Interviewer: The site's most distinctive residue is a glutamate flanked by two histidines, in the HExxH motif typical of zinc peptidases. Our target is a metallopeptidase family protein from an Elusimicrobiota bacterium: MDMNQFEKIIEEAFNRIPRKFKKILEKENIRLLPRESVPAAVKDKFKNSIVFGVFIGVPHNKRSIFNIQSEPTRIELYKESFVMAFTEQEEMETQIIKTVIHEIGHYFGFSEDELRNYLV

The binder is a nanobody, numbered sequentially, which starts as: QVQLQESGGGLVQAGGSLRLSCAASGSTSGISAVDWDRQAPGKQRELVATITSGGGTKYADSVKGRFTISRDNAKNTVYLQMNSLKPEDTAVYYCNAWLNDPGGYWILYWGQGTQVTVSS

How do they meet?

Designer: The binder's CDR3 pairs backbone to backbone with the target strand from Ile50 to Phe55, beside the motif's His102, Glu103 and His106. All structures and changes in binding here are computed, not measured. The parent is always the best design so far.

Interviewer: Does Gly104Ile/Leu108Arg retain, exceed or fall short of the parent's binding?

Designer: It falls far short in prediction, with no reliable docking. Binder Gly104 and Leu108 hydrogen-bond through their backbones to target Phe55 and Ile50, and Leu108 rests against target Phe52. Added bulk or charge could disrupt this pairing.

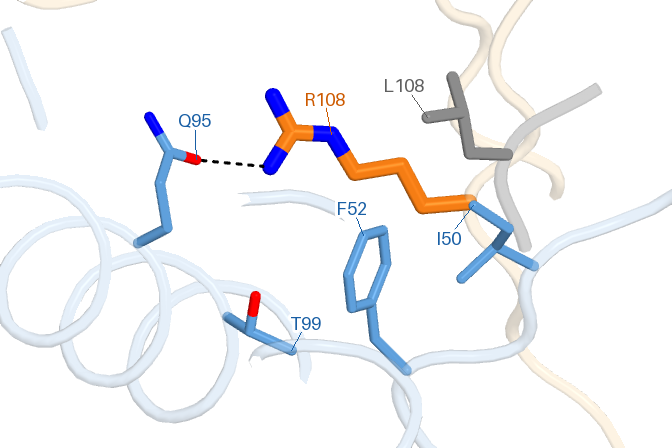
Leu108Arg near target Ile50 and Phe52, with the old side chain gray, the new one orange and target residues blue. These views use one predicted model apiece and draw its polar contacts as dashes; the description keeps to bonds found in a majority of the models.

Interviewer: How does Ile107Leu/Leu108Tyr/Tyr109Arg compare?

Designer: It is predicted to bind more tightly and becomes the parent. Binder positions 107 and 108 keep their partners, while 109 trades packing on target Asn48 and Ser49 for hydrogen bonds to Ser49 and the Lys47 backbone. Those may help, but other contacts shift too, and no replacement is isolated.

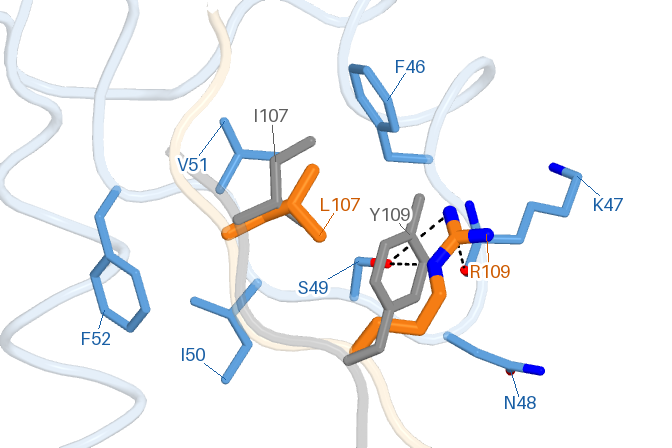
Ile107Leu and Tyr109Arg along target Phe46 to Phe52.

Interviewer: Does Gly103Lys/Tyr105Glu/Trp106Arg give better affinity?

Designer: No, far poorer predicted affinity, and no credible complex. Binder Tyr105 normally covers target Val42, Phe46, Val51 and Val54, while Trp106 lies against target Phe52, Thr99 and His102. Charges probably suit these largely nonpolar contacts badly.

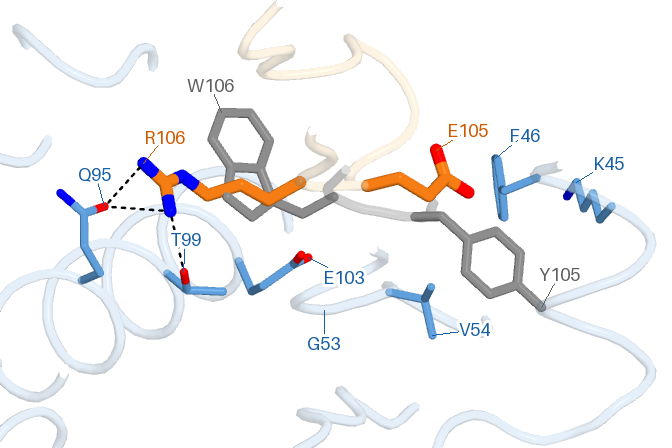
Trp106Arg and Tyr105Glu near target Phe46, Val54, Thr99 and Glu103.

Interviewer: Would Tyr108Thr be an upgrade?

Designer: No, a large predicted downgrade, leaving the docking uncertain. Binder Tyr108 pairs with target Ile50 and leans on Phe52. Leucine also manages both, so threonine may be too short and polar to shelter the pairing.

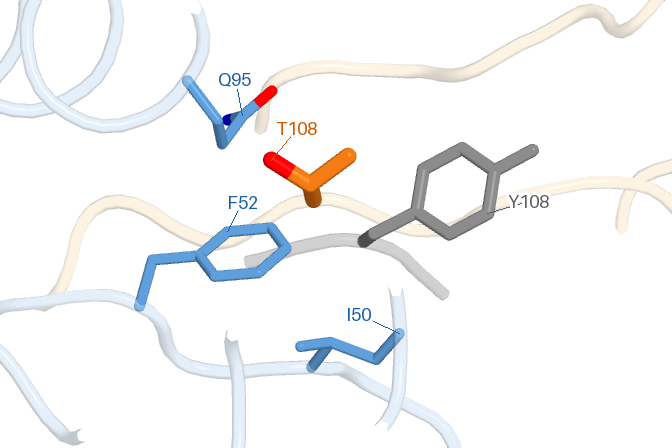
Tyr108Thr beside target Ile50, Phe52 and Gln95.

Interviewer: Does Gly103Thr/Tyr105Met match the parent?

Designer: It falls well short, with no dependable predicted arrangement. Binder Gly103 only grazes target Val54 and Phe55, but its flexibility could matter. Alternatively, methionine may be a poor substitute for the ring on the target's hydrophobic patch.

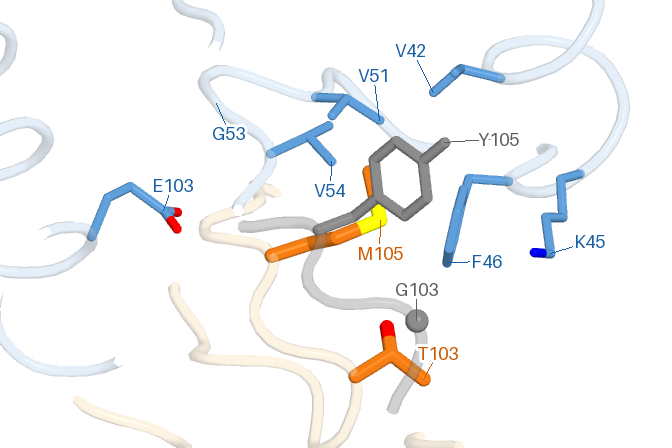
Tyr105Met and Gly103Thr near target Val42, Phe46, Val51 and Val54.

Interviewer: Describe how Ser29Asp/Asn100Gln binds.

Designer: Much more tightly, by prediction, so it is the new parent. Binder residue 100 still touches target His106, but its hydrogen bond moves from that histidine to Glu103, plausibly through glutamine's longer reach. Binder residue 29, in CDR1, has no stable contact either way, though its contribution cannot be excluded.

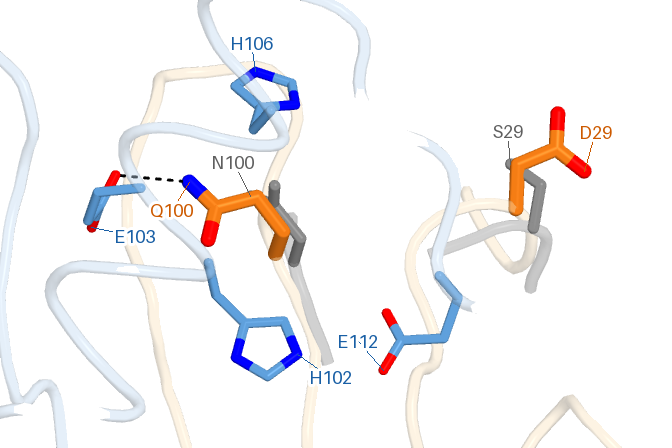
Asn100Gln and Ser29Asp, with target His102, Glu103, His106 and Glu112.

Interviewer: Is affinity better with Ser32Glu/Ser53Pro/Tyr105Phe?

Designer: No, predicted affinity is about equal, and the parent stays. Binder Phe105 keeps all four hydrophobic partners, suggesting the hydroxyl is dispensable. Binder Glu32 loses serine's hydrogen bonds to target His102 and Glu112 and brings like charges close, while position 53 remains marginal. Gains and losses could be cancelling.

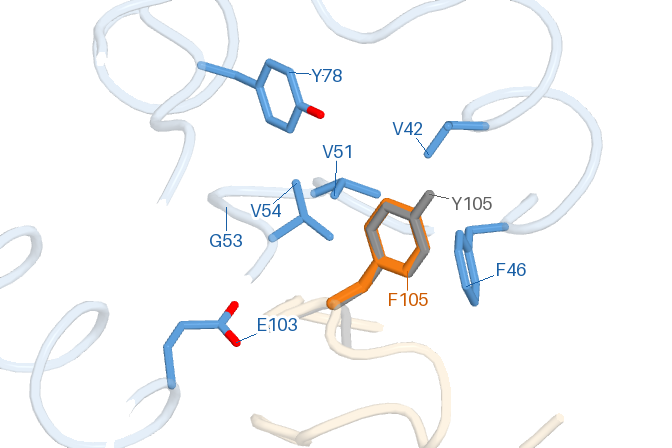
Tyr105Phe among target Val42, Phe46, Val51 and Val54.

Interviewer: Suppose someone swaps in Ser32Ile. An upgrade?

Designer: No, a steep downgrade in the model. Isoleucine touches target His102 and Glu112 but cannot make serine's hydrogen bonds. Since the glutamate mutant also loses them and holds level, the trouble may be a branched, nonpolar group in a polar spot.

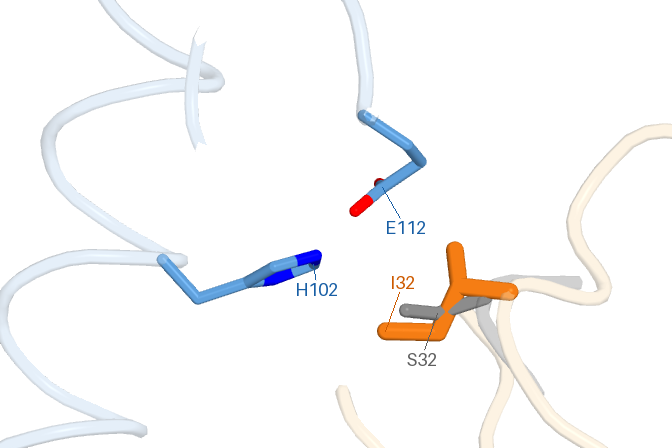
Ser32Ile beside target His102 and Glu112.

Interviewer: Where does Asp101His/Gly104Ser/Leu107Ser stand?

Designer: Far short of the parent, with no trustworthy predicted complex. Binder Asp101 and Leu107 both contact target Phe46, and Leu107 also reaches Val51. Serine at 107 would give up that nonpolar cover, while serine at 104 may hinder pairing with target Phe55.

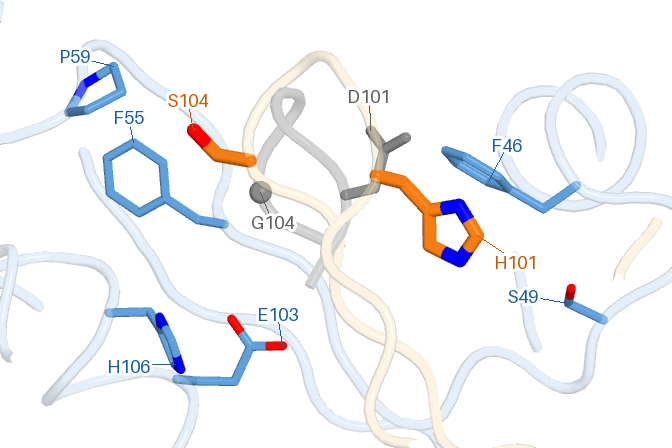
Gly104Ser and Asp101His near target Phe46, Phe55 and His106.

Interviewer: How does Tyr108His bind?

Designer: More weakly than the parent, the model predicts. The backbone bond to target Ile50 survives, so the contacts leave the drop unexplained. A smaller, more polar ring may be less suited to lying near target Phe52.

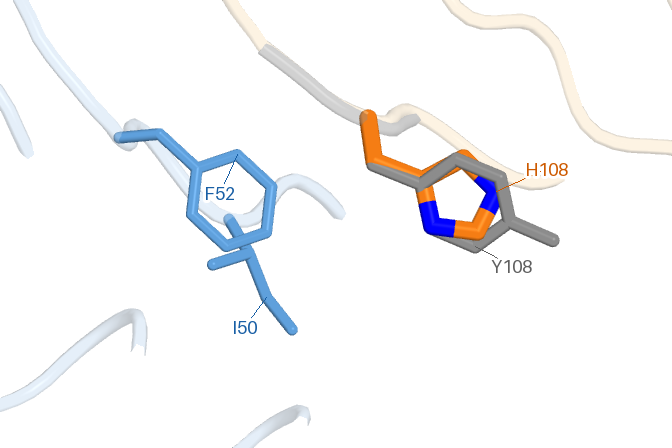
Tyr108His beside target Ile50 and Phe52.

Interviewer: Does Gln100His/Asp101Trp/Arg109Asn improve affinity?

Designer: No, computed affinity is much poorer. Binder His100 bonds to target His106 and Glu112 instead of Glu103. Binder Trp101 still meets target Phe46, and Asn109 keeps Ser49 but shifts its backbone partner from Lys47 to Asn48. Binder Tyr105 also loses target Val51, so the new bonds may come with a poorer fit.

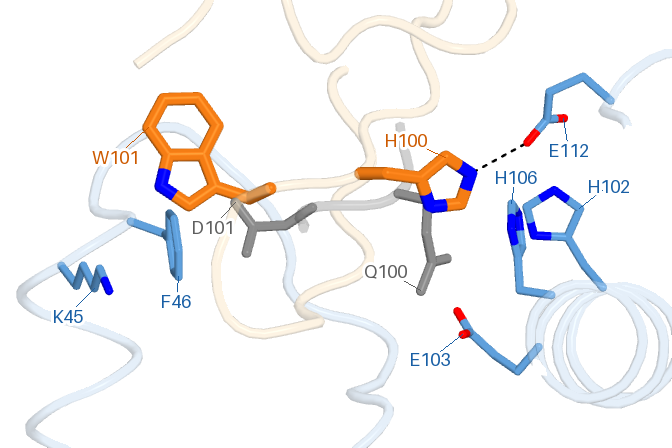
Gln100His and Asp101Trp near target Phe46, Glu103, His106 and Glu112.

Interviewer: Would Gly104Leu/Tyr105Gly/Leu107Met be an upgrade?

Designer: No, a major predicted downgrade, without a convincing binding mode. It removes the ring covering the target's patch, adds bulk where the binder pairs with target Phe55, and alters another partner of target Phe46. Any of these could contribute.

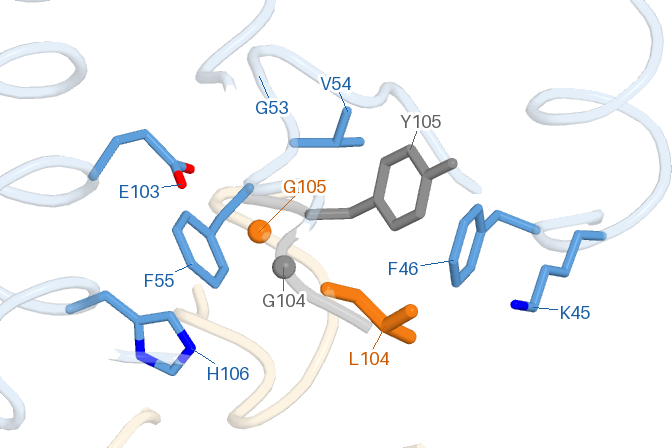
Gly104Leu and Tyr105Gly near target Phe46, Val54 and Phe55.

Interviewer: Does Asp101Asn/Tyr105Thr/Arg109Gly retain the parent's binding?

Designer: It falls far short, and the model cannot place it reliably. Threonine probably covers too little of the target's patch, and glycine has no side chain to offer target Lys47 and Ser49. The milder change at binder 101, beside target Phe46, cannot be judged separately.

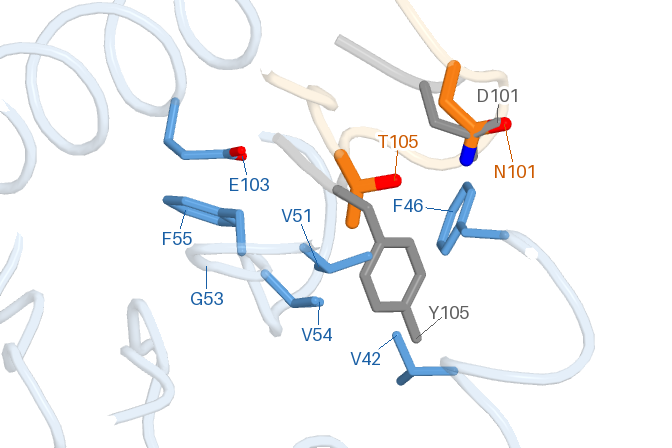
Tyr105Thr and Asp101Asn near target Val42, Phe46, Val51 and Val54.

Interviewer: Describe the binding of Thr52Gln/Gln100Gly/Asp101Ala.

Designer: It is predicted to be weaker. Binder Gly100 loses the bond to target Glu103 and only brushes His106, a plausible cause, though binder Tyr105 also slips off target Val51. Binder Ala101 keeps target Phe46, and position 52 has no lasting contact before or after.

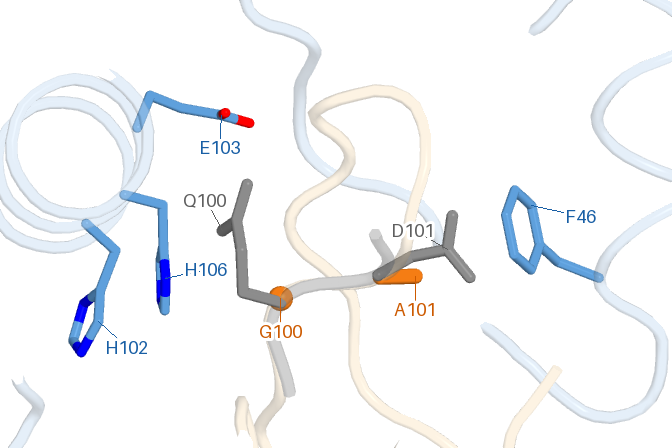
Gln100Gly and Asp101Ala near target Phe46, Glu103 and His106.

Interviewer: Does Gln100Ser/Gly103Arg/Tyr105Gly give better affinity?

Designer: No, far poorer expected affinity. Binder Ser100 bonds to target His106 in place of Glu103, and Gly105 merely skims the patch tyrosine covered. Binder Arg103 newly reaches target Lys45 and Phe46, apparently without making up the difference.

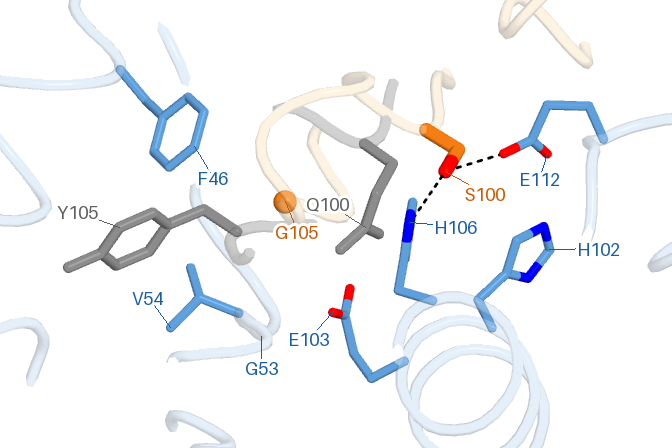
Tyr105Gly and Gln100Ser near target Phe46, Val54, Glu103 and His106.

Interviewer: Is Ser32Asn/Leu107Val an upgrade?

Designer: No, a large downgrade in prediction. Binder Asn32 keeps the hydrogen bonds to target His102 and Glu112, whereas Val107 keeps target Phe46 but loses Val51. Isoleucine and leucine reach both, so valine may be too short, though asparagine's extra bulk could also cost something.

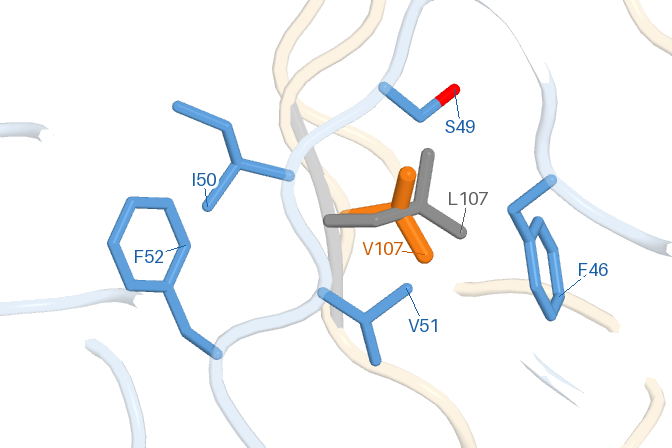
Leu107Val near target Phe46 and Val51.

Interviewer: Does Gly54Trp retain, exceed or fall short of the parent's binding?

Designer: It exceeds it in prediction and becomes the parent. Glycine at this CDR2 position hardly reaches target Arg116, whereas tryptophan lies against both Arg116 and Leu119. A broad aromatic ring suits arginine's flat, charged end and leucine's nonpolar surface, which likely explains the gain.

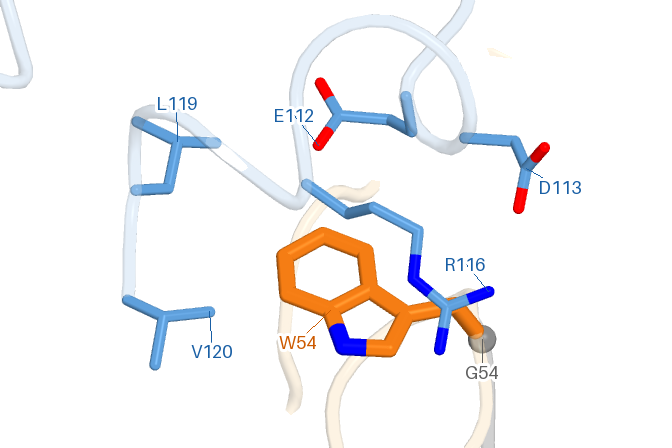
Gly54Trp beside target Arg116 and Leu119.

Interviewer: How does Ile31Gly/Gly104Val/Tyr105Arg bind?

Designer: Much more weakly, by prediction, with no settled docking. Binder Ile31 only grazes target Glu112. Likelier causes are valine crowding the pairing with target Phe55 and arginine bringing charge onto the hydrophobic patch.

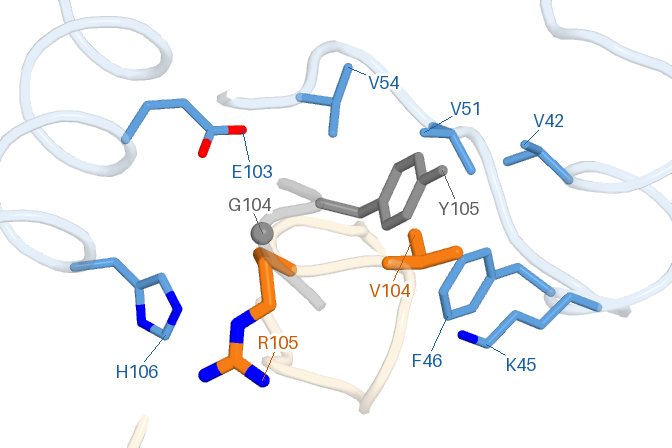
Tyr105Arg and Gly104Val, laid onto the parent's pose, near target Phe46, Val51 and Val54.

Interviewer: Does Tyr105Ile give better affinity?

Designer: No, much poorer predicted affinity. Isoleucine keeps target Phe46, Val51 and Val54 but misses Val42, which tyrosine and phenylalanine both reach. Hydrophobicity alone seems insufficient without a ring's length and flat face.

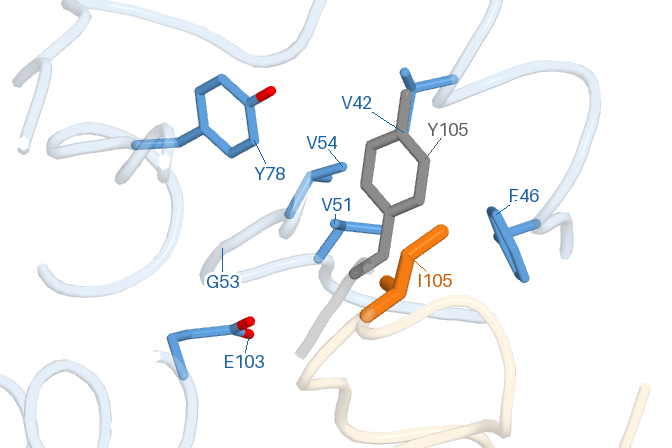
Tyr105Ile among target Val42, Phe46, Val51 and Val54.

Interviewer: Which design is best overall?

Designer: The one carrying Ser29Asp/Gly54Trp/Asn100Gln/Ile107Leu/Leu108Tyr/Tyr109Arg. It has a confidently modelled interface and is predicted to bind far better than the starting design: QVQLQESGGGLVQAGGSLRLSCAASGSTDGISAVDWDRQAPGKQRELVATITSWGGTKYADSVKGRFTISRDNAKNTVYLQMNSLKPEDTAVYYCNAWLQDPGGYWLYRWGQGTQVTVSS

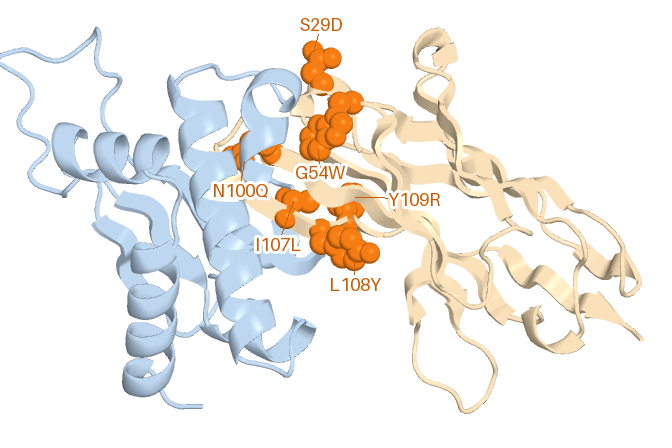
The final complex, with the target pale blue, the binder pale orange and side chains that differ from the start as orange spheres.

Interviewer: What does this target want from a binder?

Designer: The predictions favor a CDR3 that pairs with the target's exposed strand through binder Gly104, Trp106 and Tyr108. They favor an aromatic ring at binder 105 spanning target Val42, Phe46, Val51 and Val54, with leucine or isoleucine at 107 and a large, mostly nonpolar side chain at 108. Keeping binder Gly104 and Trp106 looks prudent, although neither is changed alone.

Around that core, they favor binder Ser32 by target His102 and Glu112, Gln100 reaching target Glu103, Arg109 bonding to target Lys47 and Ser49, and Trp54 against target Arg116 and Leu119. They argue against charge on the hydrophobic patch, short side chains at binder 105, 107 or 108, and a bulky nonpolar residue at binder 32.